Side-chain substitutions in a minibinder against a Buttiauxella noackiae protein

The target was a putative inner membrane protein from Buttiauxella noackiae, or possibly one domain of it. The binding site was a largely hydrophobic helical surface, with charged and polar residues along it and in the adjoining loops.

Target sequence: MRFQSDVKHAIKVIGNEIVKSQDSFLVIKKNGQSIDLIQDNQVAFLKKGMITLHRVDDGMLTNYIKAPAIIGLGHVCDSNLNHFIQCETECSMWVVDTKVMFDIFSEKDLWKNAFFIIRKYLYLFLT

Starting binder sequence: MESIEELLERFKEAIEKGDEEELDKVFDEMINAFEDDSKKLKSAAIEIVSVFYKFLLRRRRRRQ

Co-folded model of the target and the binder:
Amino acid sequence: MRFQSDVKHAIKVIGNEIVKSQDSFLVIKKNGQSIDLIQDNQVAFLKKGMITLHRVDDGMLTNYIKAPAIIGLGHVCDSNLNHFIQCETECSMWVVDTKVMFDIFSEKDLWKNAFFIIRKYLYLFLT
Amino acid sequence: MESIEELLERFKEAIEKGDEEELDKVFDEMINAFEDDSKKLKSAAIEIVSVFYKFLLRRRRRRQ
């Protein structure tokens, strides 16, 4: 309840900062394309579309993430170790390097908001 | 009040056991303890990601 509202707000605020950043860029992915940008130390604001999470070991669909969402933050280093991500629809996302994202969090005092997002998405990768 | 180091040890243990209830408690305690300390929240976030990555790496090796 309160936690889910905090996550929704965090996504909105952080997504806006990503879109505004001079160092971000827009990526369009088609249905069925993989999202490998997370592995390259990048964070993405998923603005439109839906993605699916699949276990590497057996390909089993374990979850869906619908826009708006922040992806790559809490699992930034090697999310494909246990799961890989595919677009279920056409997806649009704004991508930024993790280092730039961390600088934004510090400059705009958003580490509490980032913490909510990390907490939210960590559970998705435990299964 | 627990230190960040103590909370990180609890996080490590809870991850290994798959104890989601304890994970929720650790996250709540970190937020409550550090909500006005942006440097500590940053440190906690980075350390949690590091611990989680190492856990995933160990789990993958055990499954192979």
């Amino acid at each position: 309840m309160r936690f889910q509202s905090d996550v929704k707000h965090a996504i909105k605020v952080i997504g806006n900062e990503i879109v505004k950043s001079q160092d971000s860029f827009l990526v369009i992915k088609k249905n069925g394309q993989s999202i490998d940008l997370i592995q390259d130390n990048q964070v993405a604001f998923l603005k439109k579309g839906m993605i699916t999470l699949h276990r590497v070991d057996d390909g089993m669909l374990t979850n869906y993430i619908k826009a708006p969402a922040i992806i790559g933050l809490g699992h930034v280093c090697d999310s494909n170790l246990n799961h890989f991500i595919q677009c279920e629809t056409e997806c649009s996302m704004w991508v930024v390097d993790t280092k730039v994202m961390f600088d934004i969090f510090s400059e705009k005092d958003l580490w509490k908001n980032a913490f909510f997002i990390i907490r939210k998405y960590l559970y998705l990768f435990l299964t | 009040m627990e230190s960040i180091e103590e909370l990180l040890e609890r996080f490590k243990e809870a991850i290994e056991k798959g104890d989601e209830e304890e994970l929720d408690k650790v996250f709540d305690e970190m937020i409550n303890a550090f909500e006005d300390d942006s440097k500590k929240l940053k440190s906690a976030a980075i350390e949690i990601v590091s611990v989680f990555y190492k856990f995933l790496l160990r789990r993958r090796r055990r499954r192979q």

All structures and effects on binding were computational predictions, and none was measured. The starting binder had 64 residues in three helices. Its second helix laid F27, M30 and I31 around target F115 and paired D24 and D28 with target R119. Its third ran from target D109 and W111, past L122 and F125, to the loops carrying L81 and D57. Each trial modified the best design so far, called the parent, and was compared with it.

In the first trial, with the starting design as the baseline, F27I greatly lowered predicted affinity. The binder's phenylalanine had rested against target F115, R119 and Y123. Isoleucine kept F115 and R119 but no longer reached Y123, which also lost its contact with binder L23. The shorter, branched side chain probably could not span the surface that the ring had covered, and F27 was retained.

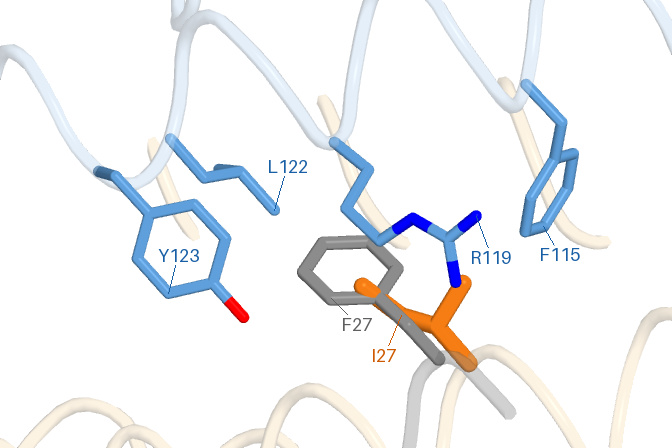
F27I beside target F115, R119, L122 and Y123, with the old side chain in gray, the new one in orange and target residues in blue. Each close-up shows one of several predicted models, with close polar atoms joined by dashes; the description keeps to bonds found in a majority of the models.

The second trial examined L41M, in the third helix, which improved predicted binding. Leucine had touched only target K112, whereas methionine also reached W111 and F115. Its longer, flexible side chain appeared to suit these aromatic neighbours, against which sulfur often sits favorably. Binder I46 also gained contact with target W111, although binder I48 lost target F115. This variant became the parent.

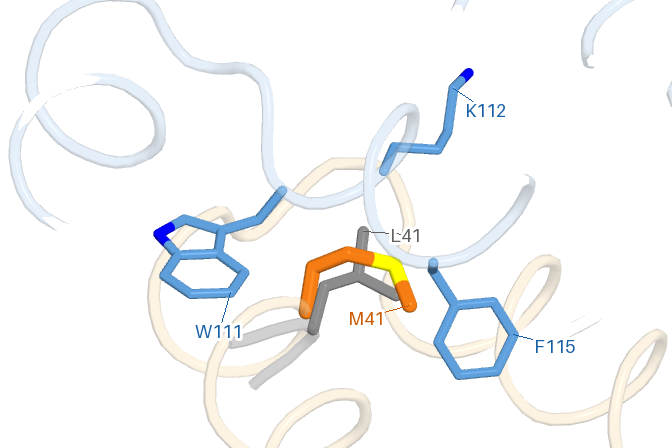
L41M with target W111, K112 and F115.

For M41L/F52Y, the third trial, the predicted outcome was a large loss of affinity. Restoring leucine removed the contact between position 41 and target W111. Further along the helix, F52 had lain against target L122, F125 and L126; tyrosine kept the leucines but met F125 through a hydrogen bond to its backbone. Giving up methionine probably explained part of the loss, and the hydroxyl may have been costly in nonpolar surroundings, but its effect was not isolated.

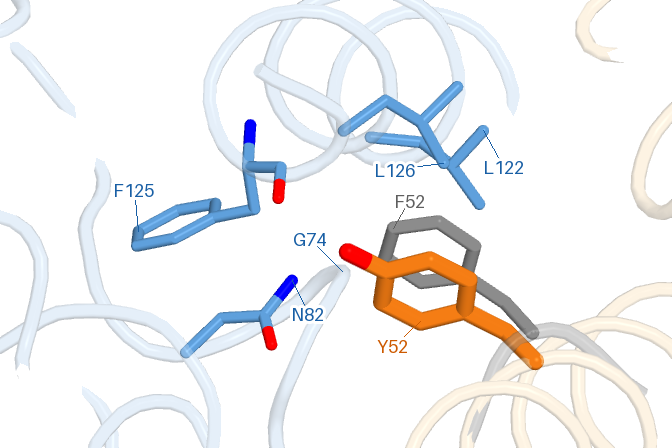
F52Y with target G74, N82, L122, F125 and L126.

Binding after I46T, in the fourth trial, was predicted to be greatly reduced. The parent's isoleucine, in the third helix, had contacted target F102 and W111. The variant could not be placed reliably on the target, so its contacts were unknown. A smaller, polar side chain was plausibly a poor partner for these aromatic rings.

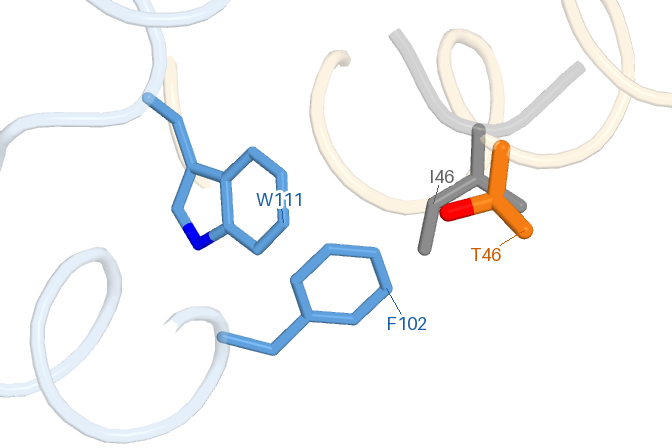
I46T, laid onto the parent's pose, with target F102 and W111.

The R63E variant of the fifth trial was expected to bind on par with the parent. Near the binder's C terminus, it replaced a salt bridge to target D57 with a close approach of like charges. Binder R60 formed a salt bridge to D57 instead, which may have offset the change. The substitution was not carried forward.

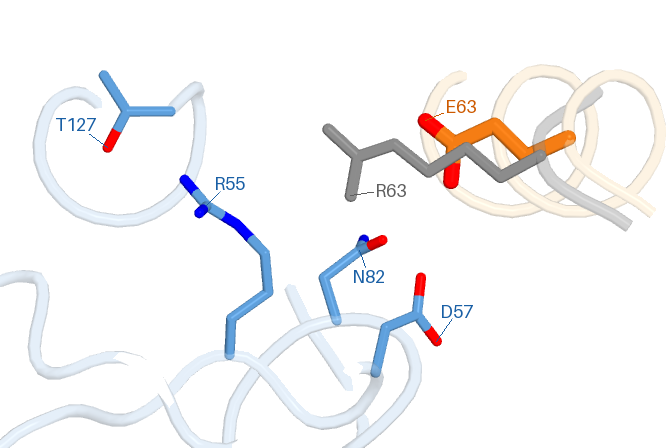
R63E with target R55, D57, N82 and T127.

Introducing D24V/F52V in the sixth trial sharply lowered modelled binding. In the second helix, D24 had formed a salt bridge with target R119 and a hydrogen bond with Y123, whereas valine only grazed R119. At binder position 52, valine kept target F125 but lost L122 and L126. Polar and hydrophobic contacts thus disappeared together, and the cost could not be assigned to either substitution.

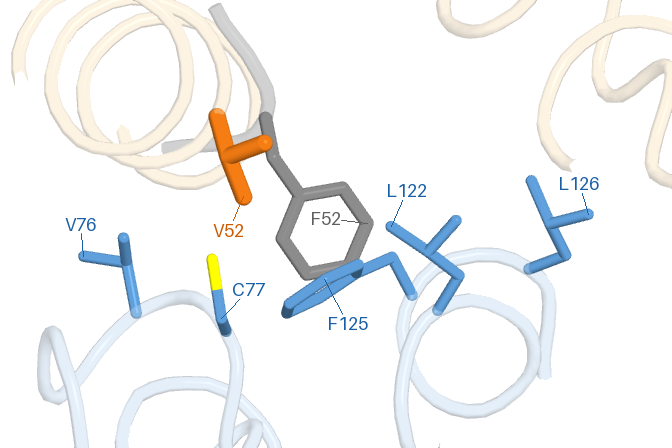
F52V with target V76, C77, L122, F125 and L126.

In the seventh trial, S38N/A45V raised predicted affinity relative to the parent. At the start of the third helix, asparagine preserved the serine's hydrogen bond to target D109 and added packing against D109 and W111. Alanine at position 45 had touched only target W111, while valine also met A114, F115 and I118. Both larger side chains seemed to fill available space, although their contributions were not separated. They joined M41 in the new parent.

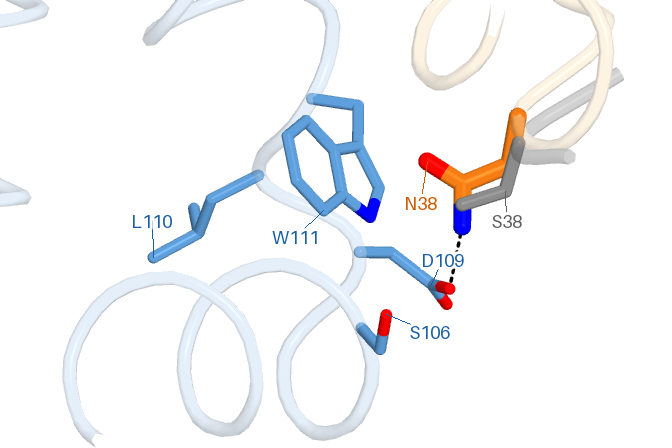
S38N with target S106, D109, L110 and W111.

The eighth trial concerned I46L, which did not appreciably move predicted binding. In this parent, I46 only brushed target F102, while leucine made fuller contact with F102 and W111. The added contact brought no clear benefit, and isoleucine stayed. Together with the threonine result, this suggested that hydrophobic bulk mattered more here than exact shape.

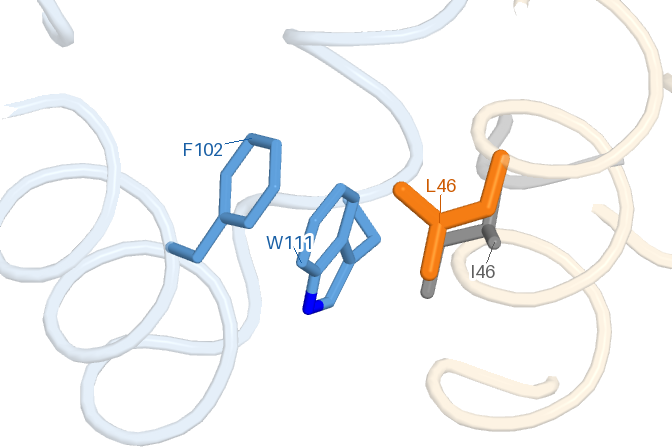
I46L with target F102 and W111.

For E9R/F27L, the ninth trial, the prediction was a loss of affinity. Position 9, in the first helix, made no consistent contact with the target as either residue. Leucine at position 27, like isoleucine before it, kept target F115 and R119 but lost Y123, and a backbone hydrogen bond between binder D24 and target Y123 also disappeared. Removal of the ring was the likelier cause, though an effect of the charge reversal could not be excluded.

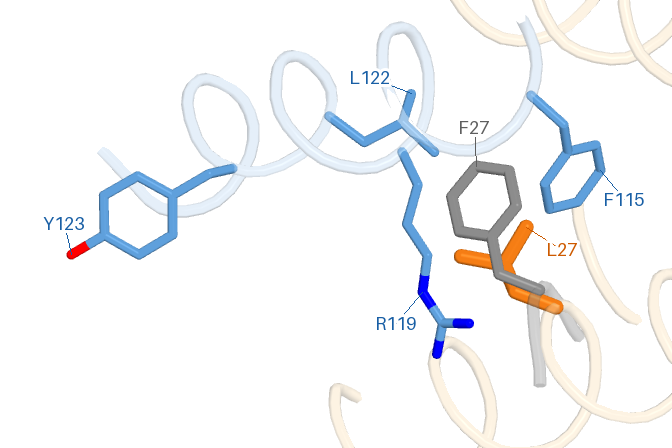
F27L with target F115, R119, L122 and Y123.

After K42R, in the tenth trial, computed binding was essentially unchanged. Lysine and arginine both leaned against target W111 from the third helix, presumably because each offered a long, positively charged side chain to the indole ring. The parent kept lysine.

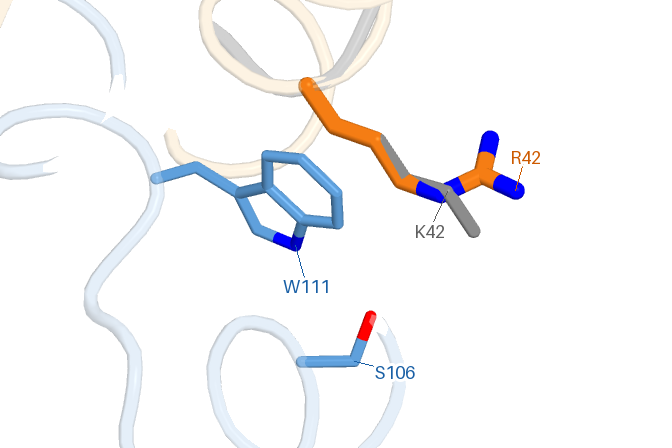
K42R with target S106 and W111.

The V49L/F55E variant of the eleventh trial was expected to bind about as well as the parent. Midway along the third helix, leucine turned the valine's marginal contacts with target G74, V76 and I118 into closer packing. Binder F55 had only skimmed target L126, and glutamate made no lasting contact. Either both substitutions mattered little or their effects cancelled, and neither was kept.

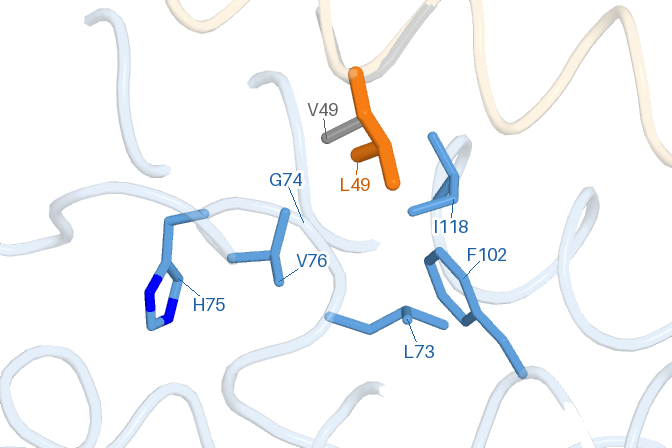
V49L with target L73, G74, H75, V76, F102 and I118.

Introducing V49I in the twelfth trial left predicted binding intact. Isoleucine settled against target G74 and I118, which valine had touched lightly, but lacked the faint contact with V76. Slightly more bulk therefore seemed tolerated but unrewarded here, and valine remained.

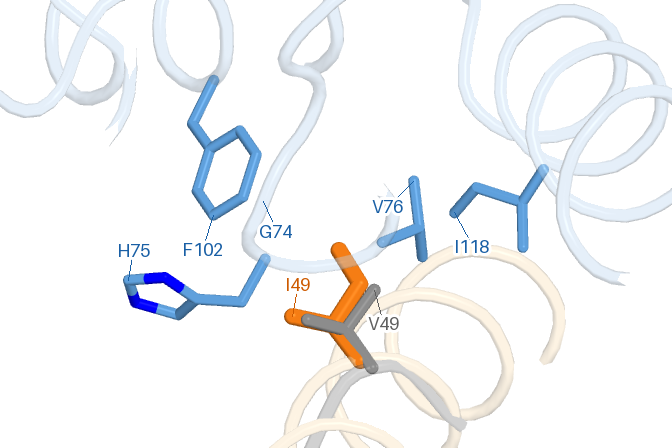
V49I with target G74, H75, V76, F102 and I118.

In the thirteenth trial, Y53F/R59H lowered predicted affinity relative to the parent. Both positions lay in the third helix. Phenylalanine kept the tyrosine's contact with target L81 and added G74. Binder R59 had lain against target L126 and hydrogen-bonded to its backbone, whereas the shorter histidine found no stable partner. Target Y123 also lost contact with binder E20 and L23, along with the backbone hydrogen bond involving binder D24. Losing the arginine's reach was a plausible explanation, but neither substitution was tested alone.

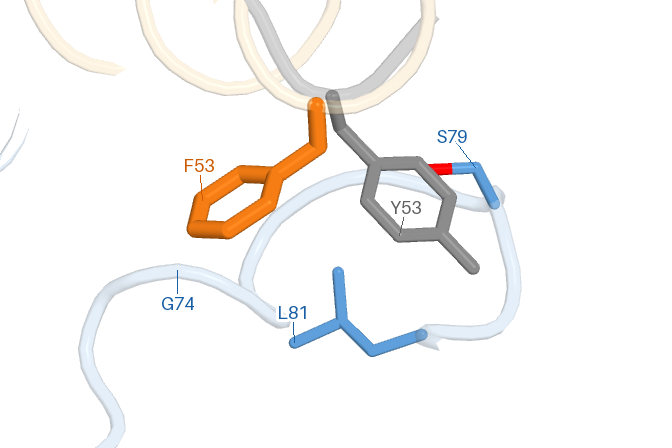
Y53F, with the parent laid onto the new pose, beside target G74, S79 and L81.

The fourth-and-following turns of the first helix aside, the fourteenth trial changed only I15L, which made little difference to modelled binding. Isoleucine lay at the fringe of the interface, just touching target L122 and L126, and leucine kept only a light contact with L126. So peripheral a position probably contributed little in either form, and the parent was retained.

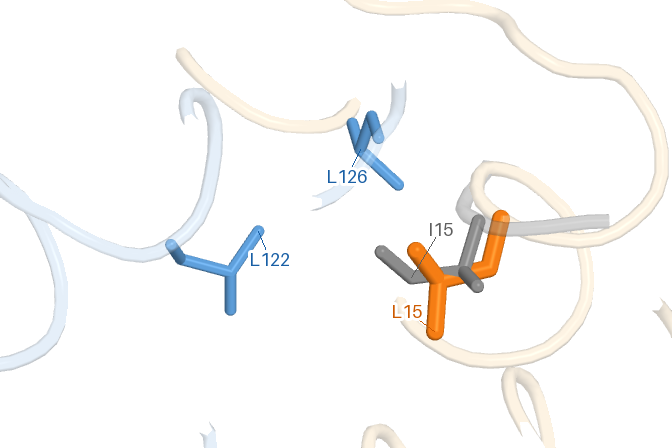
I15L with target L122 and L126.

For L23A, the fifteenth trial, the predicted outcome was no clear change in affinity. Alanine still met target Y123 from the second helix, suggesting that the leucine's full length was unnecessary. The salt bridge from binder D24 to target R119 and the contact from binder F52 to target F125 were lost, while binder E35 gained a salt bridge to target R2. The contacts alone did not explain why these shifts balanced. Leucine was kept.

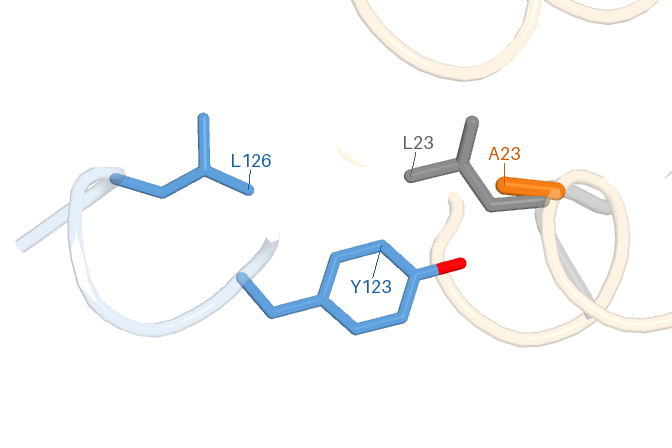
L23A with target Y123 and L126.

Binding after F27K, in the sixteenth trial, was predicted to be greatly reduced. Phenylalanine had bridged target F115, R119 and Y123, but no dependable arrangement of the complex emerged with lysine. The substitution probably removed aromatic packing while bringing a positive charge close to target R119.

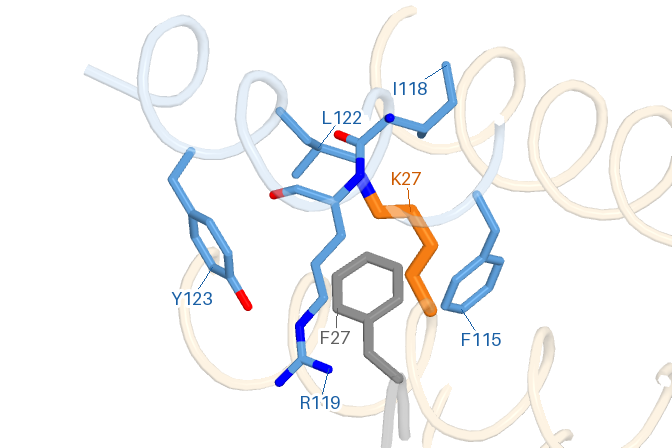
F27K, laid onto the parent's pose, with target F115, I118, R119, L122 and Y123.

The best design overall was the parent established in the seventh trial. It carried S38N/L41M/A45V, had a confidently modelled interface, and was predicted to bind far better than the starting design.

Final binder sequence: MESIEELLERFKEAIEKGDEEELDKVFDEMINAFEDDNKKMKSAVIEIVSVFYKFLLRRRRRRQ

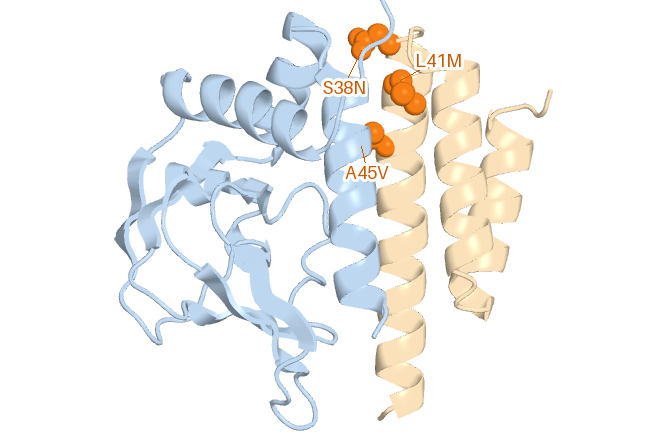
The whole final complex, with the target in pale blue, the binder in pale orange and the side chains that differ from the start as orange spheres.

Taken together, the predictions favored fuller packing between the start of the binder's third helix and the target surface around W111 and F115. Methionine at position 41 supplied this, as did the combination of valine at 45 and asparagine at 38, which kept a hydrogen bond to target D109. They also favored phenylalanine at binder position 27, spanning target F115 to Y123, and a hydrophobic residue such as isoleucine or leucine at 46. Paired substitutions gave less direct support for keeping binder F52 against target L122, F125 and L126, binder D24 beside target R119 and Y123, and binder Y53 and R59 near target L81 and L126, respectively.

Binder positions 15, 23, 42, 49, 55 and 63 accepted the substitutions tried without predicted gain, so added contact was not always an advantage. The predictions disfavored aliphatic or positively charged replacements at 27, a small polar residue at 46 and a return to leucine at 41, with less certain evidence against valine or tyrosine at 52.